The starting design is a 65-residue minibinder that rests two helices against the loops of a cadherin domain from human protocadherin gamma-A1.

Target sequence: QLEELEFKMNEITTPGTRVSLPFGQDLDVGMNSLQSYQLSSNPHFSLDVQQGADGPQHPEMVLQSPLDREEEAVHHLILTASDGGEPVRSGTLRIYIQVVDANDNPPAF

Starting binder sequence: SSSSSSSEKAELRKQLAGNRRLLRLLQRKYRRVVAEGKDPEKAAKIKKQIAIVRSKIAAILAKLS

Backbone model:
């Protein structure tokens, strides 16, 4: 079970880029009763939850605004997953995004 | 091979639009930093980023041609 997720994004990551996030089974909540995900407020990322045809919801984080390492080198976000049970169970995941220099990317074709 | 062509072009156009948006934002940032005249290292970094994004756009356009 995950309590933290850390990964890197370069400063010139294209807005619209999606990052898959763990869903209920990885966040100490029951998948059969999972009701919602919420991402902490921030100006760079939004949450988009995809509904699988035969499976659980799949949260994705979407980059909305360009990243700037000099402005903020590490972004701290919290993903909360809650079920509809009684009592309500919830899990949190701390997300750390390290902003890196764009020169590390190979050419893409 | 033939089955991926339409899907590949749709993805490339999405990347093109995203990279063009990123280029506009970087160009605005560059002009502001240069006009302020207080951080030449930041201006040089942004100029390098612009060159990289322009190269990405050129590569996408070549694939779409």
């Amino acid at each position: 079970q995950l309590e933290e997720l850390e990964f890197k994004m370069n400063e010139i990551t294209t807005p619209g880029t999606r990052v898959s996030l763990p869903f209920g089974q990885d966040l100490d909540v029951g998948m059969n009763s999972l009701q919602s995900y919420q991402l902490s407020s921030n100006p760079h990322f939004s949450l988009d939850v995809q509904q699988g045809a035969d499976g659980p919801q799949h949260p994705e984080m979407v980059l909305q605004s360009p990243l700037d390492r000099e402005e903020e080198a590490v972004h701290h976000l919290i993903l909360t997953a809650s079920d509809g049970g009684e009592p309500v169970r919830s899990g949190t995941l701390r997300i750390y995004i390290q902003v890196v220099d764009a020169n590390d990317n190979p050419p893409a074709f | 091979s033939s089955s991926s062509s339409s899907s590949e072009k749709a993805e490339l156009r999405k990347q093109l639009a995203g990279n063009r948006r990123l280029l506009r934002l970087l160009q605005r940032k560059y002009r502001r930093v240069v006009a302020e005249g207080k951080d030449p290292e930041k201006a040089a970094k942004i100029k390098k980023q612009i060159a990289i994004v322009r190269s990405k756009i050129a590569a996408i356009l070549a694939k779409l041609s």

Every structure and change in binding described here is a computational prediction, and none has been measured.

On the binder's first helix, Asn19 hydrogen-bonds to target Thr14, Leu22 sits against target Ile12 and Pro66, Leu26 also touches Ile12, and Lys29 forms a salt bridge with target Asp68. On the second, Lys42 pairs with target Glu70, Gln49 leans on target Ile12, and Lys56 hydrogen-bonds to that residue's backbone. Each design below mutates the running best, initially this starting binder.

Claim: the design with arginine in place of Gln49 and the running best are predicted to bind about equally. True or false?

Result: True, about equally. Glutamine rests on target Ile12, whereas arginine lies along target Glu11 and forms salt bridges with it and Asp68 as the binder shifts. The new charge pairs may only offset the lost packing, and Gln49 stays.

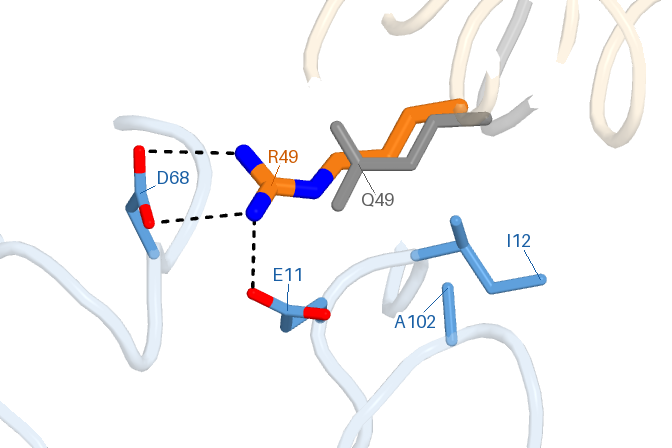
Arginine (orange) in place of binder Gln49 (gray), with target Glu11, Ile12 and Asp68 in blue. Only one of the repeated predictions is pictured each time, with dashes for its possible hydrogen bonds; the text follows the consensus of the predictions, so the two can differ.

Does arginine in place of Lys56 help or harm predicted binding?

Result: It helps. Arginine keeps the hydrogen bond to the backbone of target Ile12, while also nestling against that residue and bonding to target Thr14. Its broad guanidinium group probably spans these neighbors better than lysine's amine can. This design becomes the running best.

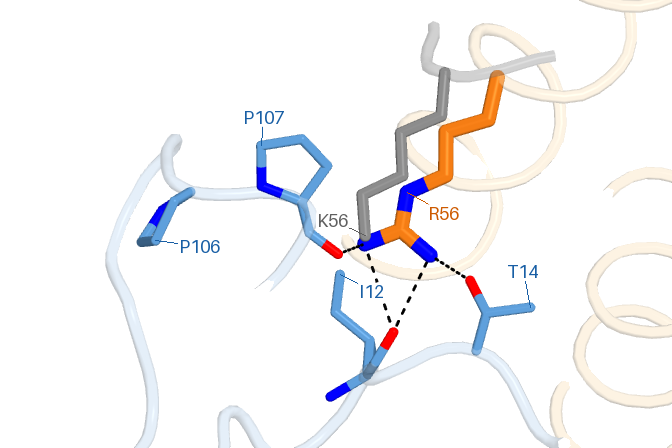
Arginine in place of Lys56, with target Ile12 and Thr14.

Does aspartate in place of Leu22 leave predicted binding unchanged?

Result: No, it drops sharply. Leucine covers target Ile12 and Pro66, but with aspartate the binder cannot be placed reliably. Burying a charge against this nonpolar patch is likely to be costly.

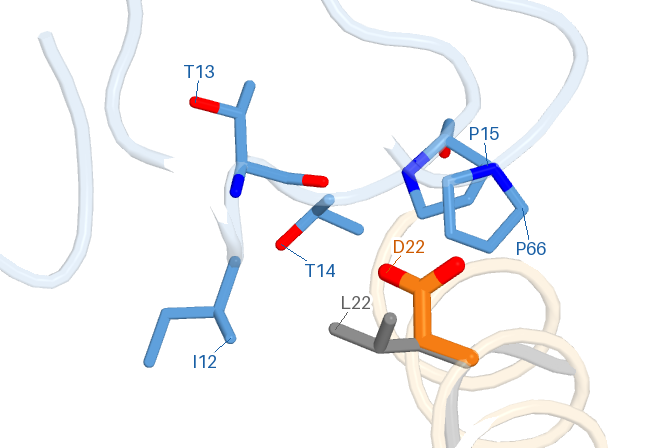
Aspartate in place of Leu22, overlaid on the earlier pose with target Ile12, Pro15 and Pro66.

Does alanine in place of Leu22 strengthen the binder's predicted hold on the target?

Result: No, the modelled hold weakens. Alanine gives up leucine's contacts with target Ile12 and Pro66 and meets target Pro15 instead. The binder shifts, and its Lys42 gains a salt bridge to target Asp68. A methyl group seems too small to fill leucine's space.

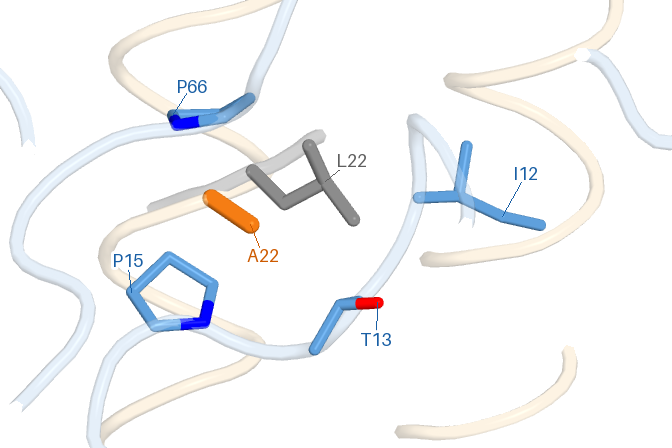
Alanine in place of Leu22, with target Ile12, Pro15 and Pro66.

Claim: with tyrosine in place of Gly18, predicted binding about equals that of the running best. True or false?

Result: False; it is predicted to be far worse. Glycine only grazes target Thr14 and Pro15, and the tyrosine design has no trustworthy bound arrangement. The helix may pass too close to this loop to admit a ring.

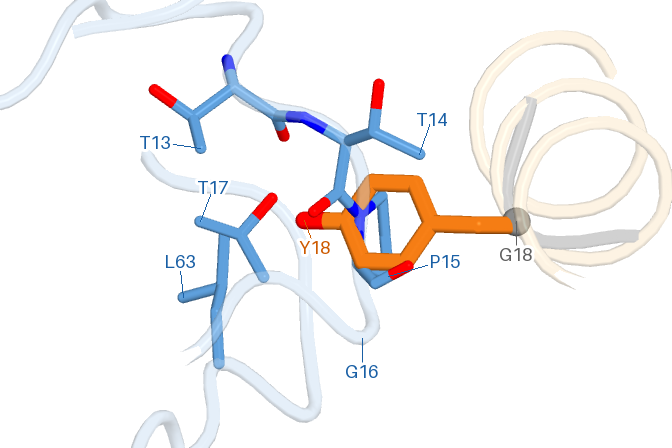
Tyrosine in place of Gly18, overlaid on the earlier pose with target Thr14 and Pro15.

Put plainly, does glutamine in place of Asn19 help or harm modelled binding?

Result: It harms it. In the running best, asparagine both hydrogen-bonds to target Thr14 and fits snugly against it. Glutamine keeps only the bond, and binder Arg56 loses its own bond to Thr14. The extra methylene appears to disturb the fit around this shared partner.

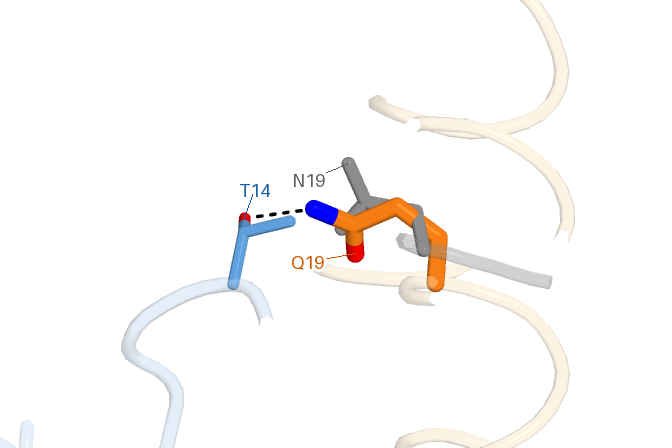
Glutamine in place of Asn19, with target Thr14.

Does phenylalanine in place of Arg56 leave computed binding unchanged?

Result: No, it falls a long way, and the binder's position becomes uncertain. A phenyl ring cannot supply arginine's hydrogen bonds to target Thr14 and the Ile12 backbone, which plausibly accounts for the loss.

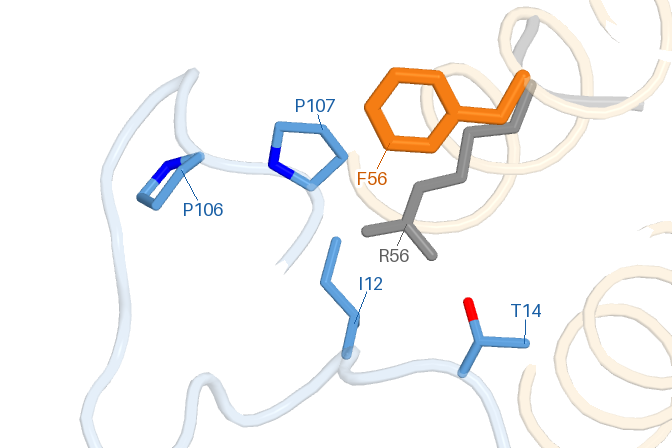
Phenylalanine in place of Arg56, overlaid on the earlier pose with target Ile12 and Thr14.

Do histidine in place of Lys45 and isoleucine in place of Gln49 together strengthen the predicted hold?

Result: No, it comes out much weaker. Lysine's salt bridges to target Glu11 and Asp101 give way to a histidine hydrogen bond with Glu11. Glutamine bonds to target Glu11 and rests on Ile12, whereas isoleucine only skims them. The binder moves, losing its Ile52 contact with target Ile12 and its Arg56 bond to target Thr14. New salt bridges from binder Lys29 to target Glu71 and binder Lys42 to target Asp68 evidently do not compensate. Losing a positive charge among acids may matter, but neither mutation can be blamed alone.

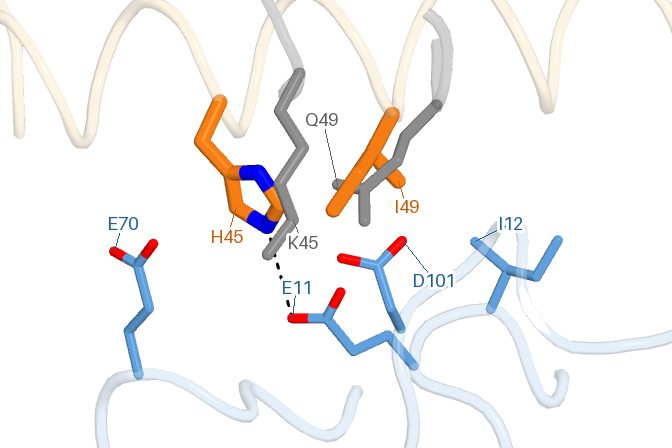
Histidine in place of Lys45 and isoleucine in place of Gln49, with target Glu11, Ile12 and Asp101.

Claim: isoleucine in place of Gly18 with glutamine in place of Ile52 gives about the same predicted binding as the running best. True or false?

Result: False; the prediction is far worse. In the running best, Gly18 brushes target Thr14 and Pro15, and Ile52 presses on target Ile12. The new design yields no dependable placement, so crowding of the loop, loss of nonpolar packing or both could be responsible.

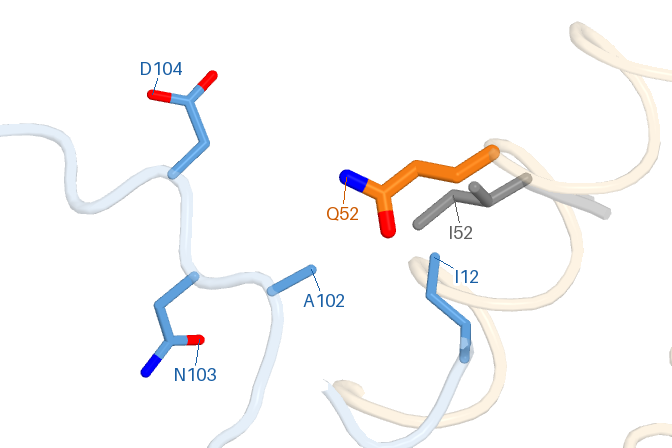
Glutamine in place of Ile52, with target Ile12, Ala102 and Asn103.

Does leucine in place of Gln15 help or harm expected binding?

Result: Neither, really. Both side chains hardly reach target Thr14, which suggests a position on the fringe of the interface. The binder keeps Gln15.

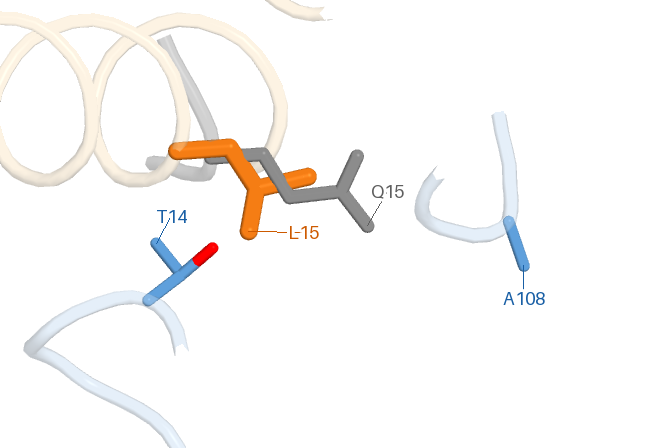
Leucine in place of Gln15, with target Thr14 and Ala108.

Do arginine in place of Ile52 and histidine in place of Arg56 leave predicted binding unchanged?

Result: No, it goes down. The binder shifts, and Arg52 finds no lasting partner where isoleucine meets target Ile12. His56 merely brushes target Thr14, without arginine's hydrogen bonds or its contact with Ile12. Both mutations give up contacts at the same spot, and their effects cannot be separated.

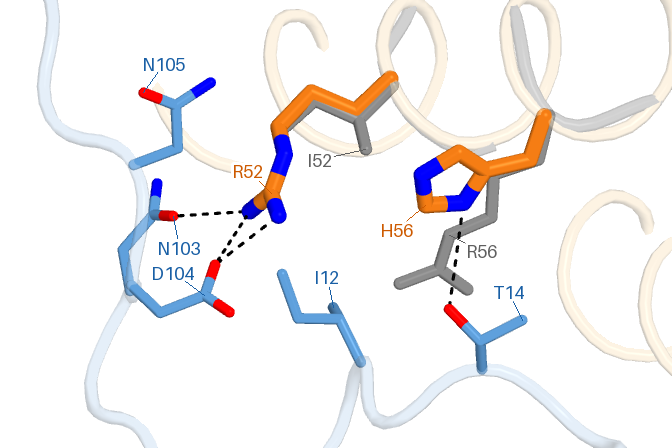
Arginine in place of Ile52 and histidine in place of Arg56, with the old binder overlaid on the new pose beside target Ile12 and Thr14.

Does arginine in place of Leu22 strengthen the binder's modelled grip?

Result: No, it weakens greatly. Leucine's fit against target Ile12 and Pro66 gives way to an uncertain placement. Taken with aspartate and alanine, this suggests that the site needs nonpolar bulk and accepts neither sign of charge.

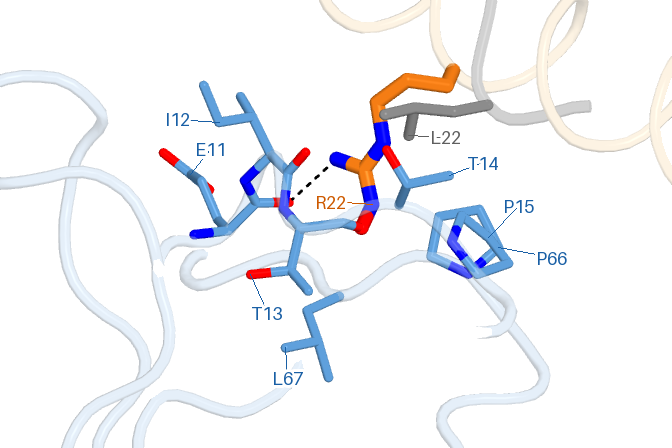
Arginine in place of Leu22, with target Ile12, Pro15 and Pro66.

Claim: the design with leucine in place of Asn19 is expected to bind about as well as the running best. True or false?

Result: True. Leucine loses the hydrogen bond to target Thr14 but stays packed against it. Since glutamine does the reverse and fares worse, close fit may matter more here than the bond. The running best is unchanged.

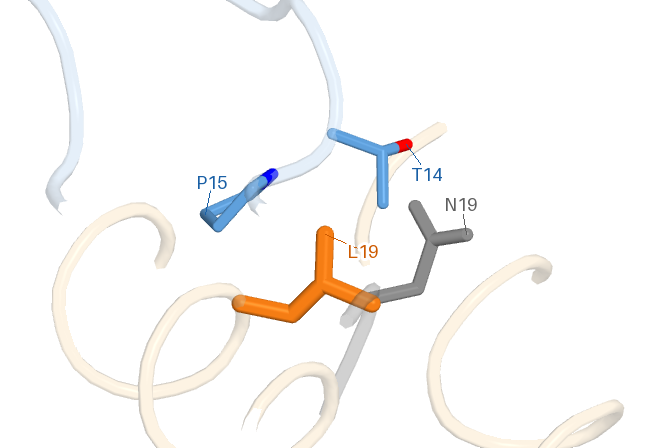
Leucine in place of Asn19, with target Thr14 and Pro15.

Do aspartate in place of Asn19 and methionine in place of Arg21 help or harm predicted binding?

Result: They help. Aspartate, shaped much like asparagine, keeps both the bond and the close fit to target Thr14. Methionine exchanges arginine's hydrogen bond to the backbone of target Gln64 for contact with target Pro15. Covering that nonpolar ring is a plausible benefit, though neither mutation is tested alone. Both enter the running best.

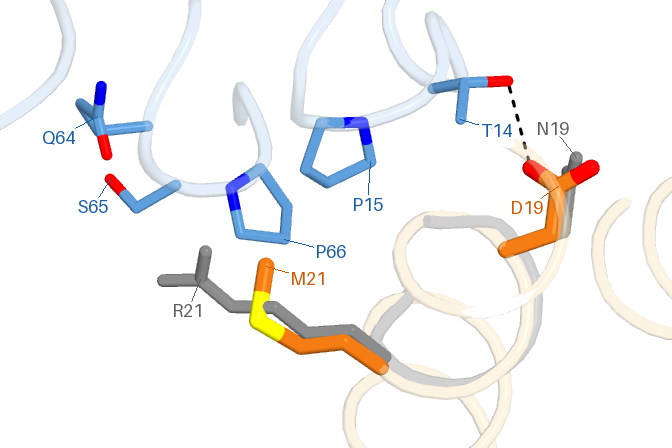
Aspartate in place of Asn19 and methionine in place of Arg21, with target Thr14, Pro15 and Gln64.

Does tyrosine in place of Gln49 leave modelled binding unchanged?

Result: Yes, essentially. Like glutamine, tyrosine bonds to target Glu11 and touches Ile12. It also lies against target Glu11, Ala102 and Asn103, and hydrogen-bonds to Asp101 and the Ala102 backbone. The contacts do not explain why this wider reach brings no gain. Gln49 stays.

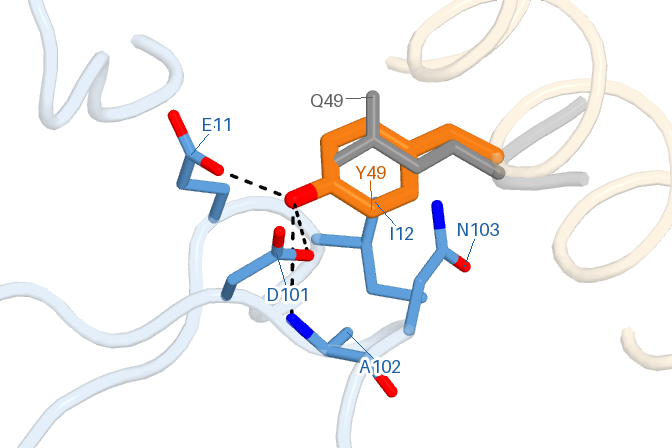
Tyrosine in place of Gln49, with target Glu11, Ile12, Asp101 and Ala102.

Do methionine in place of Leu26 and tyrosine in place of Gln49 strengthen the predicted hold?

Result: No, it stays roughly level. Methionine settles onto target Ile12, which leucine only grazes in the running best. Tyrosine retains glutamine's contacts, adding packing with target Glu11 and Ala102 and a bond to the latter's backbone, while binder Lys45 stops leaning on target Asp101. Gains and losses may cancel, and neither mutation is kept.

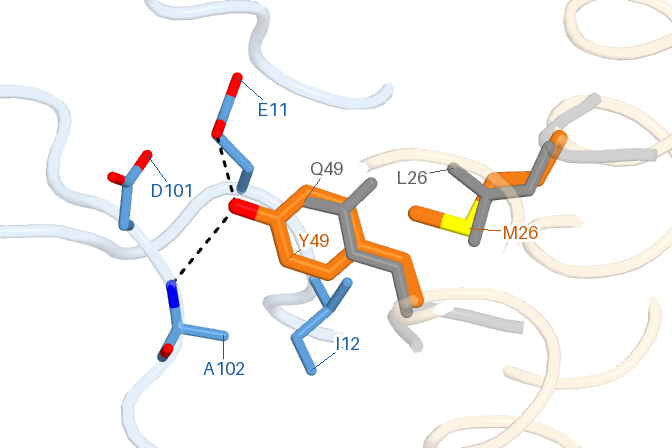
Methionine in place of Leu26 and tyrosine in place of Gln49, with target Glu11, Ile12 and Ala102.

Claim: the design with phenylalanine in place of Leu25 and the running best are predicted to bind about equally. True or false?

Result: False; the new design is predicted to bind better. Leucine touches target Pro66, and phenylalanine keeps that contact while extending to target Asp68. Aromatic rings often sit well on proline, and the broader face probably covers more of this loop. This becomes the running best.

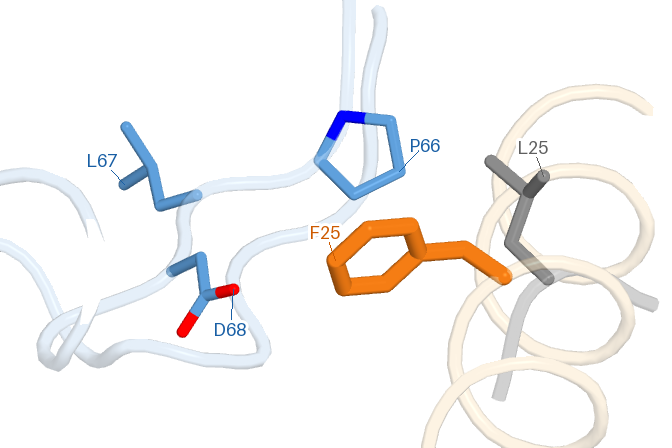
Phenylalanine in place of Leu25, with target Pro66, Leu67 and Asp68.

Do arginine in place of Lys45 and leucine in place of Ile52 help or harm computed binding?

Result: Neither, really. Lysine pairs with target Glu11, Glu70 and Asp101, and arginine retains only the bridges to the glutamates. Leucine takes over isoleucine's contact with target Ile12, which binder Val53 now also touches. Preserving positive charge and nonpolar bulk seems to suffice, and the running best stands.

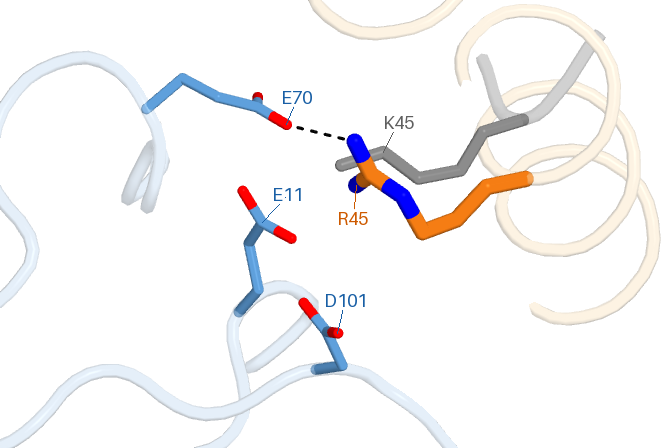
Arginine in place of Lys45, with target Glu11, Glu70 and Asp101.

The best design overall has aspartate in place of Asn19, methionine in place of Arg21, phenylalanine in place of Leu25 and arginine in place of Lys56. It is predicted to bind far better than the start, and its interface is modelled with confidence.

Final binder sequence: SSSSSSSEKAELRKQLAGDRMLLRFLQRKYRRVVAEGKDPEKAAKIKKQIAIVRSRIAAILAKLS

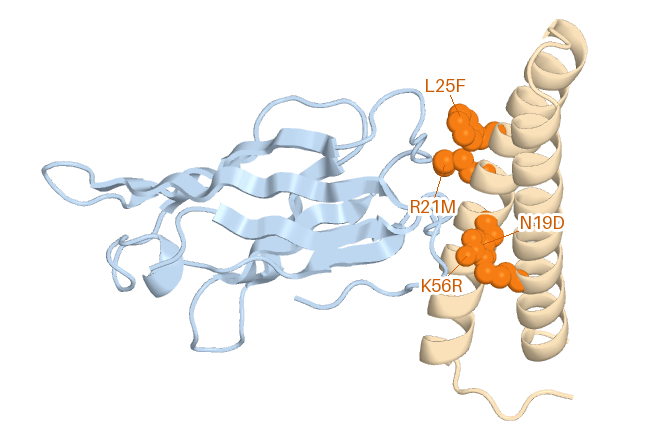
The final complex, with the target pale blue, the binder pale orange and the side chains that differ from the start as orange spheres.

The predictions favor a binder that covers target Ile12, Pro15 and Pro66 with nonpolar side chains. Binder Leu22 is central, supported by Met21, an aromatic ring at position 25 and isoleucine or leucine at position 52. Beside target Thr14, they favor arginine at binder position 56, which also bonds to the target Ile12 backbone, and a close-fitting residue such as aspartate at position 19. Target Glu11, Asp68, Glu70 and Asp101 form an acidic edge met by binder Lys29, Lys42 and Lys45, with arginine apparently tolerated at position 45.

On the binder, the predictions argue against a charged or tiny residue at position 22, bulk at 18, glutamine at 19 and phenylalanine at 56. Polar residues at 52 and the loss of positive charge at 45 also look unfavorable, though that evidence comes only from paired mutations. At position 49, glutamine does as well as arginine or tyrosine, so added contacts do not by themselves mean stronger predicted binding.